Interviewer: Which surface does the binder cover? The target is a DUF6894 domain-containing protein from Bradyrhizobium.

Target sequence: MPRYYFNIHNGHPFEDRVGEDLPDEEAAWKNALLLTRDIEDVLAPGGAWRLEVIKTDGSPLYRIDIKAERANDAPSNSATPGDSDSPDG

Starting minibinder: QLILTRRPRLRPEVDKGGEIKTVRFELSGTFTSSSEEEVRRAERMLAYVRRKFKSLSKIGKLSEEAENQFYEVILAIRRLIRRLRQ

Here is the predicted structure of the unmutated complex.
């Protein structure tokens, strides 16, 4: 079975040095989705996470970027400015 | 950092600012067979760690390093469950 590595970056890198033997790239994608659910459980406004699935040759196979931001920080050409009174998350 | 013991424990290490800078996990188990009992035990460990990750993150006291240590342990337990089911 091919081996895949599941790295994350949240401002501090973590490199998966063990890896997971999975039958194919579809299985690697499904495993990545399971791991993103763990990340989403703890994602707050202003948070950013990157998950990368890496093959044994070191090349990236998949990349999932998860970014949460307050709407008033985003570029906007709207005539109606954001009126969010969002608390910290 | 994963430390194997007979009983799972979560040991947060709080820095001088009150932030949880690192966490240490003491997870134990001899997983030598692919029994349903071992799978359920590992799943209970996973649920415990995920619940603590969520609760500590909600109060906003986890450093980026502590978050990554939670992720590392979750990844290791999910990996263990997969091996036990094979």
């Amino acid at each position: 079975m091919p081996r895949y590595y599941f790295n994350i970056h949240n401002g501090h890198p973590f490199e998966d040095r063990v890896g997971e033997d999975l039958p194919d790239e579809e299985a690697a994608w499904k495993n990545a989705l399971l791991l993103t659910r763990d990340i989403e459980d703890v994602l707050a406004p202003g948070g950013a996470w990157r998950l990368e699935v890496i093959k044994t040759d070191g090349s990236p196979l998949y990349r999932i970027d998860i970014k949460a931001e307050r709407a008033n920080d985003a570029p906007s050409n709207s005539a109606t400015p954001g009126d969010s009174d969002s608390p910290d998350g | 950092q994963l430390i194997l013991t007979r009983r799972p424990r979560l040991r947060p290490e709080v820095d001088k600012g009150g932030e949880i800078k690192t966490v240490r996990f003491e997870l134990s188990g001899t997983f030598t067979s692919s029994s349903e009992e071992e799978v359920r035990r590992a799943e209970r460990m996973l649920a415990y760690v995920r619940r603590k990750f969520k609760s500590l993150s909600k109060i906003g006291k986890l450093s980026e390093e502590a978050e990554n240590q939670f992720y590392e342990v979750i990844l290791a337990i999910r990996r263990l469950i997969r091996r036990l089911r094979q």

Designer: Two binder helices cover a patch of strand, loop and helix. The target's Ile8, Phe14, Leu35, Val42 and Trp49 offer nonpolar surface, interspersed with its acidic Asp16, Glu20, Asp38 and Asp41. All structures and binding effects here are computed, and only experiments could confirm them.

Interviewer: Is there any binding benefit from Arg82Glu in the binder's second helix?

Designer: None, it is predicted to be a major liability. Arg82 forms a salt bridge with the target's Glu20, hydrogen-bonds to its Asn31 and rests against its Leu22. With glutamate, no reliable bound arrangement emerges, probably because the new negative charge repels Glu20.

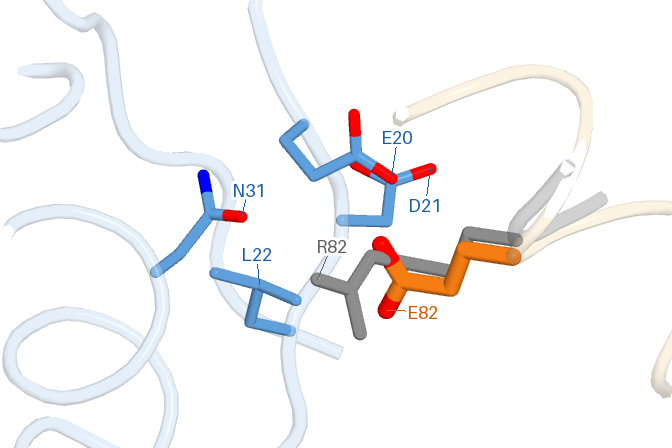
Arg82Glu is overlaid on the parent's pose, with the old side chain gray, the new one orange and the target's Glu20, Leu22 and Asn31 blue. Here and below, any dashes link polar atoms that lie close in one sampled model; the text counts only contacts that most of the models share.

Interviewer: Does Ser57Tyr, in the first helix, hurt binding?

Designer: No, it is predicted to help. Serine touches the target's Val42 and hydrogen-bonds to its backbone. Tyrosine keeps the packing and reaches the target's Asn10 for a hydrogen bond instead. That reach may explain the gain, although the binder's Arg79 loses its salt bridge to the target's Glu20. This variant becomes the parent sequence.

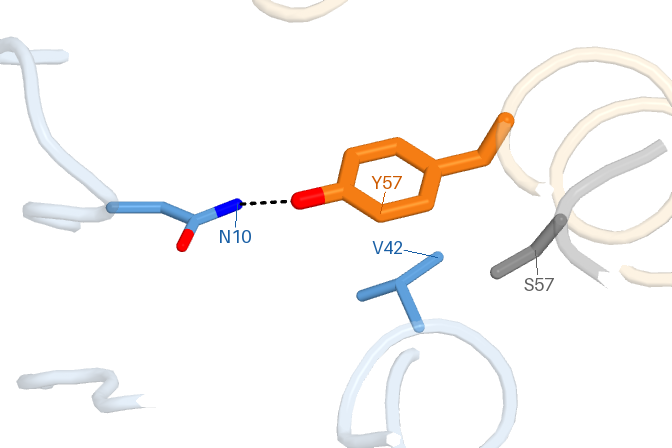
Ser57Tyr is shown with the target's Asn10 and Val42.

Interviewer: Were the binder to carry Tyr71Trp, how would it fare against the parent sequence?

Designer: Better, by prediction. From the second helix, tyrosine contacts the target's Ile8, Phe14 and Ile39. Tryptophan keeps these and adds Asp38, Val42 and Trp49. Its larger ring seems to fill this mostly nonpolar area more completely, outweighing some packing lost by the binder's Arg50 and Arg78. The parent sequence now carries Ser57Tyr + Tyr71Trp.

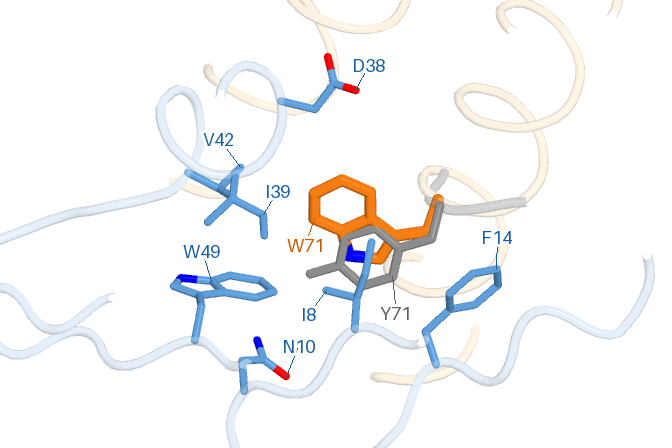
Tyr71Trp is shown among the target's Ile8, Phe14, Asp38, Ile39, Val42 and Trp49.

Interviewer: Does binding gain anything from Glu64Ala?

Designer: No benefit and no harm are predicted. This second-helix glutamate lies against the target's His12, and so does alanine, suggesting that the acidic group adds little. The parent sequence keeps Glu64.

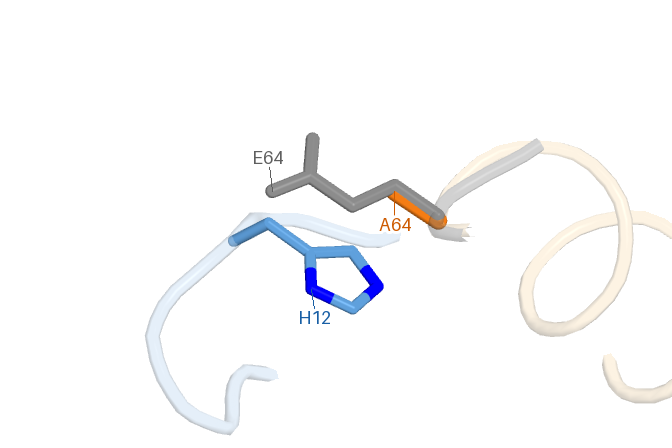
Glu64Ala is shown beside the target's His12.

Interviewer: Does Arg82Asn impair binding?

Designer: No, predicted binding is essentially unchanged. Asparagine gives up the salt bridge and the contact with the target's Leu22, but hydrogen-bonds to its Glu20 and Asn31. Set beside the glutamate variant, this suggests that a neutral polar group suffices while a negative one conflicts. Arg82 stays.

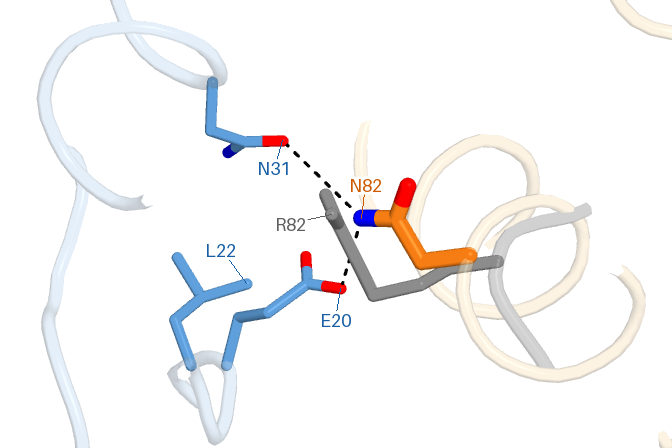
Arg82Asn is shown with the target's Glu20, Leu22 and Asn31.

Interviewer: How would a binder with Leu75Met compare?

Designer: It is expected to match the parent sequence. Leucine, in the second helix, sits against the target's Phe14, Asp16 and Leu35. Flexible methionine also reaches Phe6 and Ile8, and the binder's Arg79 regains its salt bridge. The extra contacts bring no clear advantage, so either nonpolar side chain seems adequate. Leucine is retained.

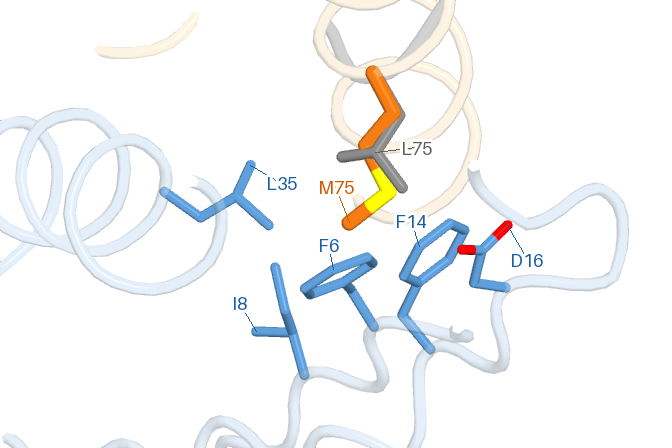
Leu75Met is shown with the target's Phe6, Ile8, Phe14, Asp16 and Leu35.

Interviewer: Any benefit from Glu64Val?

Designer: The prediction is neutral. Valine touches the target's His12 just as glutamate does, and its branched nonpolar side chain finds no new partner. It is not adopted.

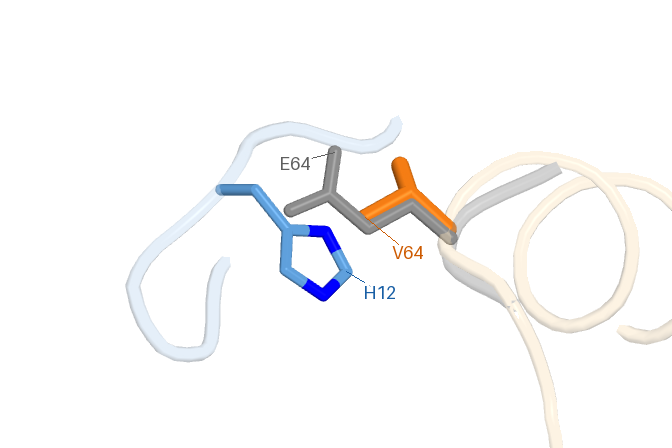
Glu64Val is shown next to the target's His12.

Interviewer: Does going back with Tyr57Ser hurt?

Designer: No, computed binding stays about level. Serine still touches the target's Val42, but loses the hydrogen bond to Asn10 and the packing against Trp49. Tyrosine helps before Trp71 is present, so perhaps tryptophan, which also covers Val42 and Trp49, makes it less necessary. Tyr57 stays in the parent sequence.

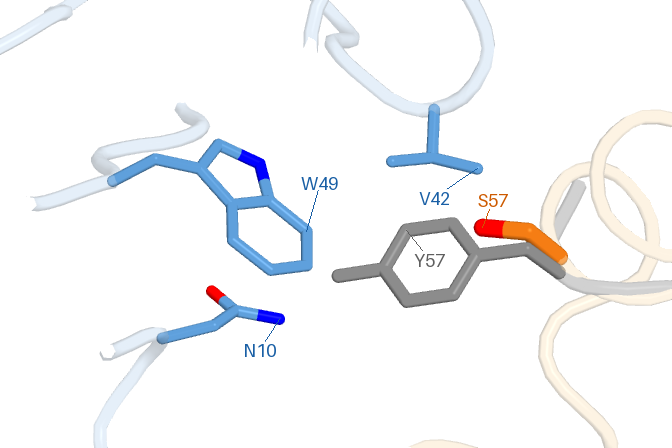
Tyr57Ser is shown with the target's Asn10, Val42 and Trp49.

Interviewer: If the binder carried Arg78Ser, how would it fare?

Designer: Worse than the parent sequence, in the prediction. Arg78 reaches from the second helix to form a salt bridge with the target's Asp38, whereas serine makes no lasting contact. The binder's Arg50 also loses its bonds to the target's Asp41 and Arg37 backbone. Arg79 recovers its salt bridge, but that apparently cannot offset a looser hold on the target's acidic helix.

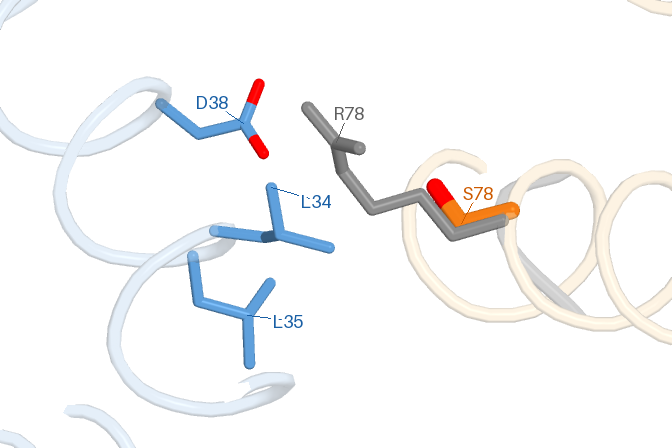
Arg78Ser is shown near the target's Leu34, Leu35 and Asp38.

Interviewer: Is anything gained from Glu67Phe?

Designer: No, a large loss is predicted. Glu67, in the second helix, hydrogen-bonds to the target's Asn10 and touches its His12. Phenylalanine instead packs against Ile8, Asn10, Ile39, Val42 and Trp49, and the binder shifts. Hydrogen bonds from the binder's Tyr57 and Asn68 disappear too. The ring may be crowding a region that Trp71 already fills, so added nonpolar contact comes at the expense of the overall fit.

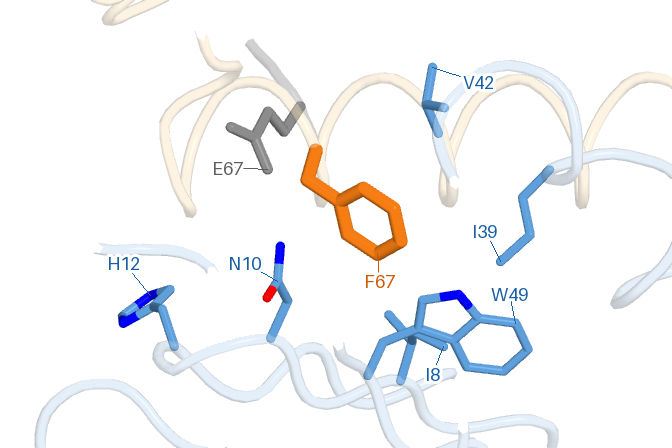
Glu67Phe is shown with the target's Ile8, Asn10, His12, Ile39, Val42 and Trp49.

Interviewer: Does Leu75Lys harm binding?

Designer: Yes, severely, according to the prediction. Leucine's packing against the target's Phe14, Asp16 and Leu35 gives way to a complex with no dependable placement. Despite the nearby Asp16, a charge is probably costly to bury against Phe14 and Leu35, where uncharged methionine is tolerated.

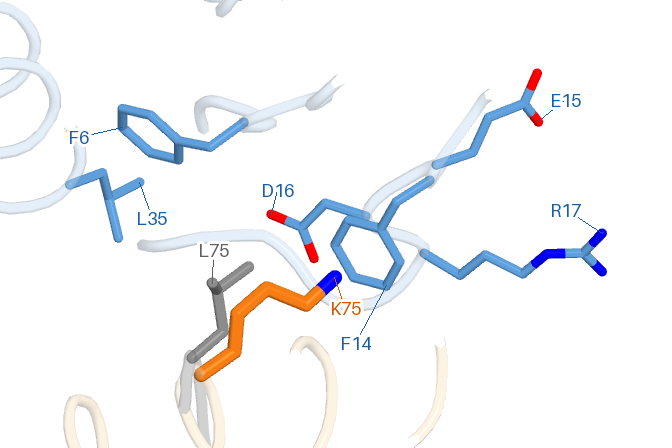
Leu75Lys is overlaid on the parent's pose near the target's Phe14, Asp16 and Leu35.

Interviewer: Where would Ile74Tyr leave the binder?

Designer: Far behind the parent sequence in predicted binding. This second-helix isoleucine rests against the target's Asp38, and tyrosine adds a hydrogen bond to it. But the binder's Trp71 loses contact with the target's Asp38 and Val42, and Arg50 loses its backbone hydrogen bond. The bulky ring plausibly disturbs its neighbors more than the new bond repays.

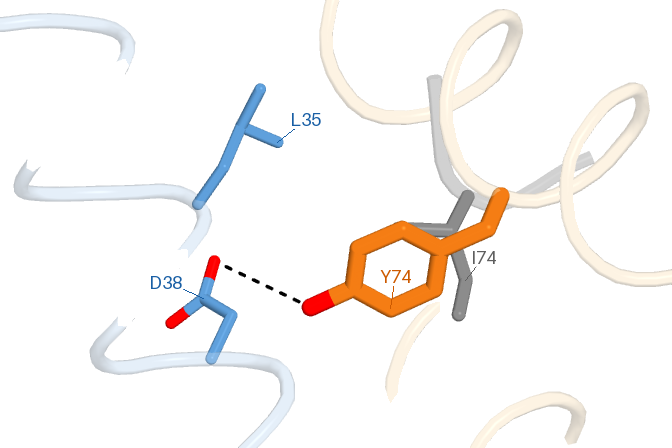
Ile74Tyr is shown with the target's Leu35 and Asp38.

Interviewer: Does Leu75Ala offer any benefit?

Designer: None, it is a predicted liability. Alanine loses leucine's contacts with the target's Phe14, Asp16 and Leu35 and only grazes its Glu20, although the binder's Arg79 regains its salt bridge. Together with methionine and lysine, this suggests the position needs both bulk and nonpolar character.

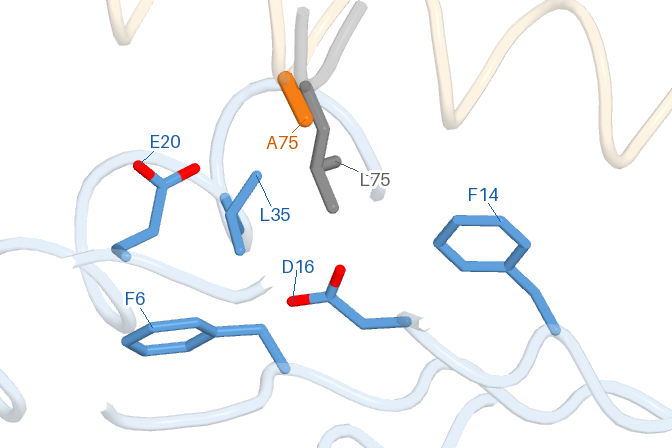
Leu75Ala is shown with the target's Phe14, Asp16, Glu20 and Leu35.

Interviewer: Does Arg50Ser weaken binding?

Designer: Yes, the modelled binding suffers. From the first helix, Arg50 forms salt bridges with the target's Asp38 and Asp41 and hydrogen-bonds to the backbone of its Arg37. Serine scarcely reaches the aspartates, presumably lacking the length and positive charge that suit them.

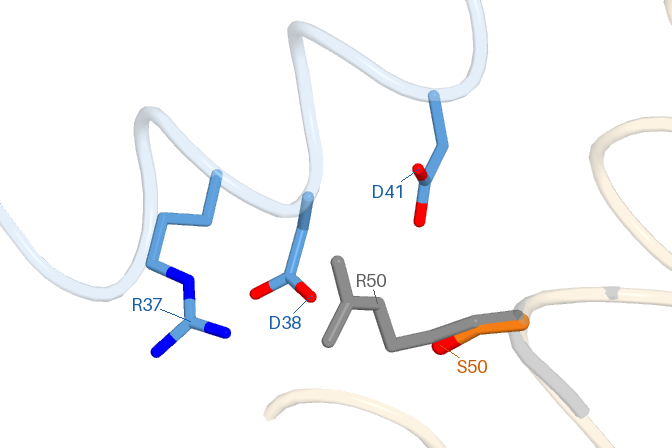
Arg50Ser is shown with the target's Arg37, Asp38 and Asp41.

Interviewer: Were the binder to carry Glu64Lys, how would it do?

Designer: Its predicted binding is on par with the parent sequence. Lysine takes over glutamate's contact with the target's His12. Even reversing the charge makes little difference, which argues against an important electrostatic role. Glu64 remains.

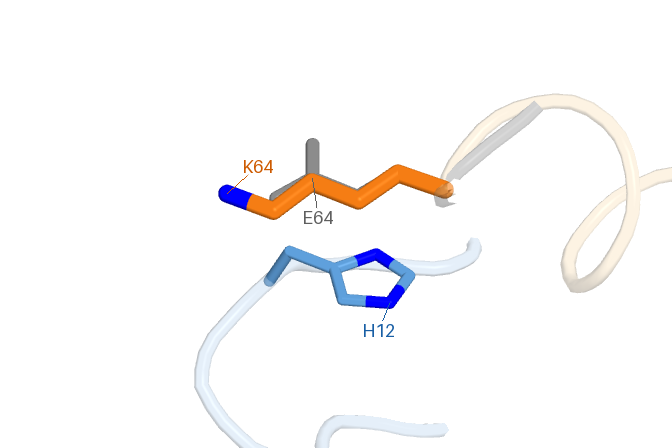
Glu64Lys is shown alongside the target's His12.

Interviewer: Any binding benefit from Asn68Val?

Designer: Neither benefit nor harm is expected. Asparagine, in the second helix, hydrogen-bonds to the backbone of the target's Pro13 and touches its Phe14. Valine keeps only the Phe14 contact. Either the hydrogen bond is worth little or nonpolar packing makes up for it. Asn68 is kept.

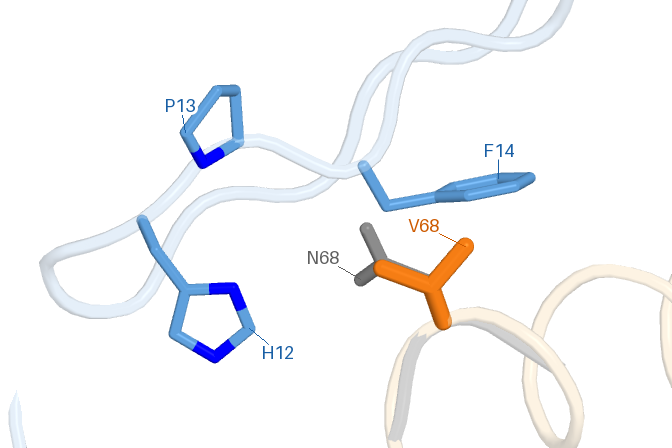
Asn68Val is shown with the target's His12, Pro13 and Phe14.

Interviewer: Does Lys54Pro hurt?

Designer: Yes, predicted binding falls sharply. Lysine lies against the target's Asp41, and proline touches both Asp41 and Val42. But proline cannot donate the backbone hydrogen bond that a helix relies on, and may distort the first helix. Consistent with that, the binder's Tyr57 and Asn68 lose their hydrogen bonds to the target.

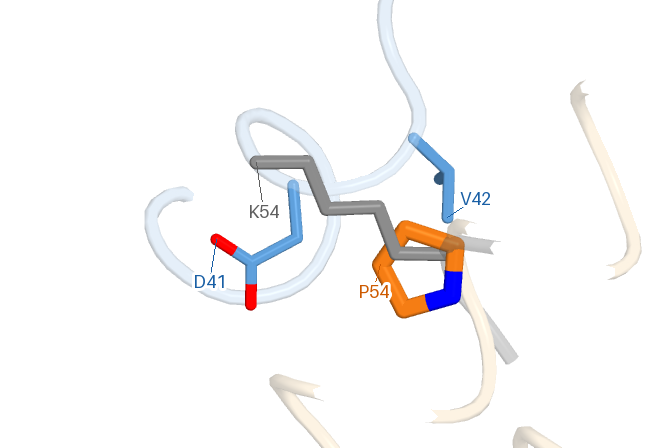
Lys54Pro is shown with the target's Asp41 and Val42.

Interviewer: And how would the binder fare with Glu64Gln?

Designer: About the same as the parent sequence, by prediction. Glutamine removes the charge and preserves the contact with the target's His12. As with alanine, valine and lysine, side-chain identity seems to matter little here, and the substitution is not carried forward.

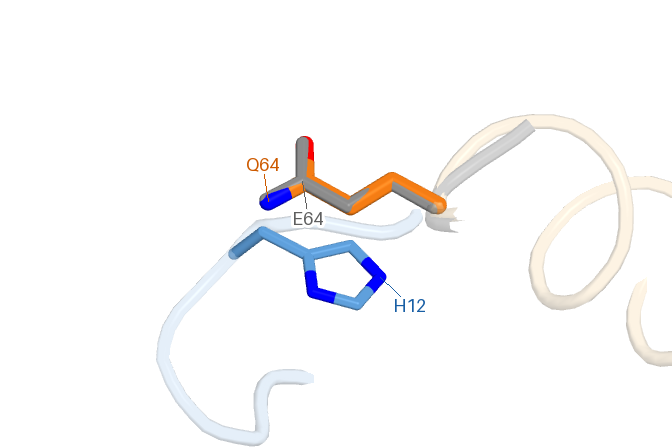
Glu64Gln is shown against the target's His12.

Interviewer: Which design comes out best overall?

Designer: The one with Ser57Tyr + Tyr71Trp. It is predicted to bind far better than the starting design, with a confidently modelled interface.

Final sequence: QLILTRRPRLRPEVDKGGEIKTVRFELSGTFTSSSEEEVRRAERMLAYVRRKFKSLYKIGKLSEEAENQFWEVILAIRRLIRRLRQ

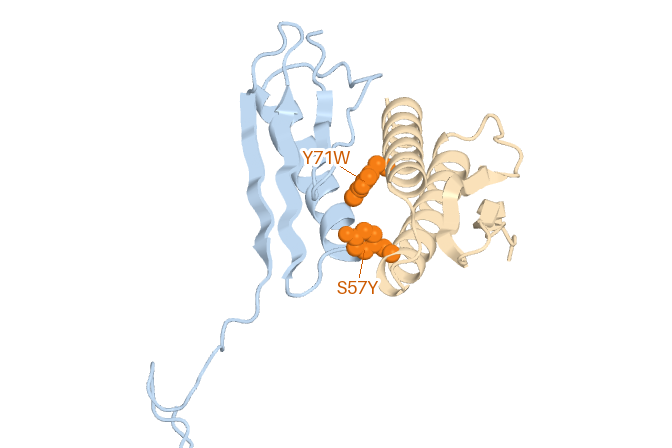
The whole final complex shows the target in pale blue and the binder in pale orange, with Tyr57 and Trp71 as orange spheres.

Interviewer: So what does this target want from a binder?

Designer: The predictions favor a well-filled nonpolar center flanked by positive charges. Tryptophan at binder position 71 covers the target's Ile8, Phe14, Ile39, Val42 and Trp49, while leucine or methionine at 75 covers its Phe14 and Leu35. Arginines at 50 and 78 suit the target's Asp38, with Arg50 also engaging Asp41. Position 82 accepts arginine or asparagine facing the target's Glu20 and Asn31. Tyrosine at 57 is favored, though it appears dispensable once Trp71 is present. Position 64 tolerates varied side chains, and 68 accepts valine.

The predictions disfavor glutamate at 82, lysine or alanine at 75, serine in place of Arg50 or Arg78, and proline at 54 in the first helix. They also argue against aromatic rings in place of Glu67 or Ile74, where new contacts come at the cost of existing ones.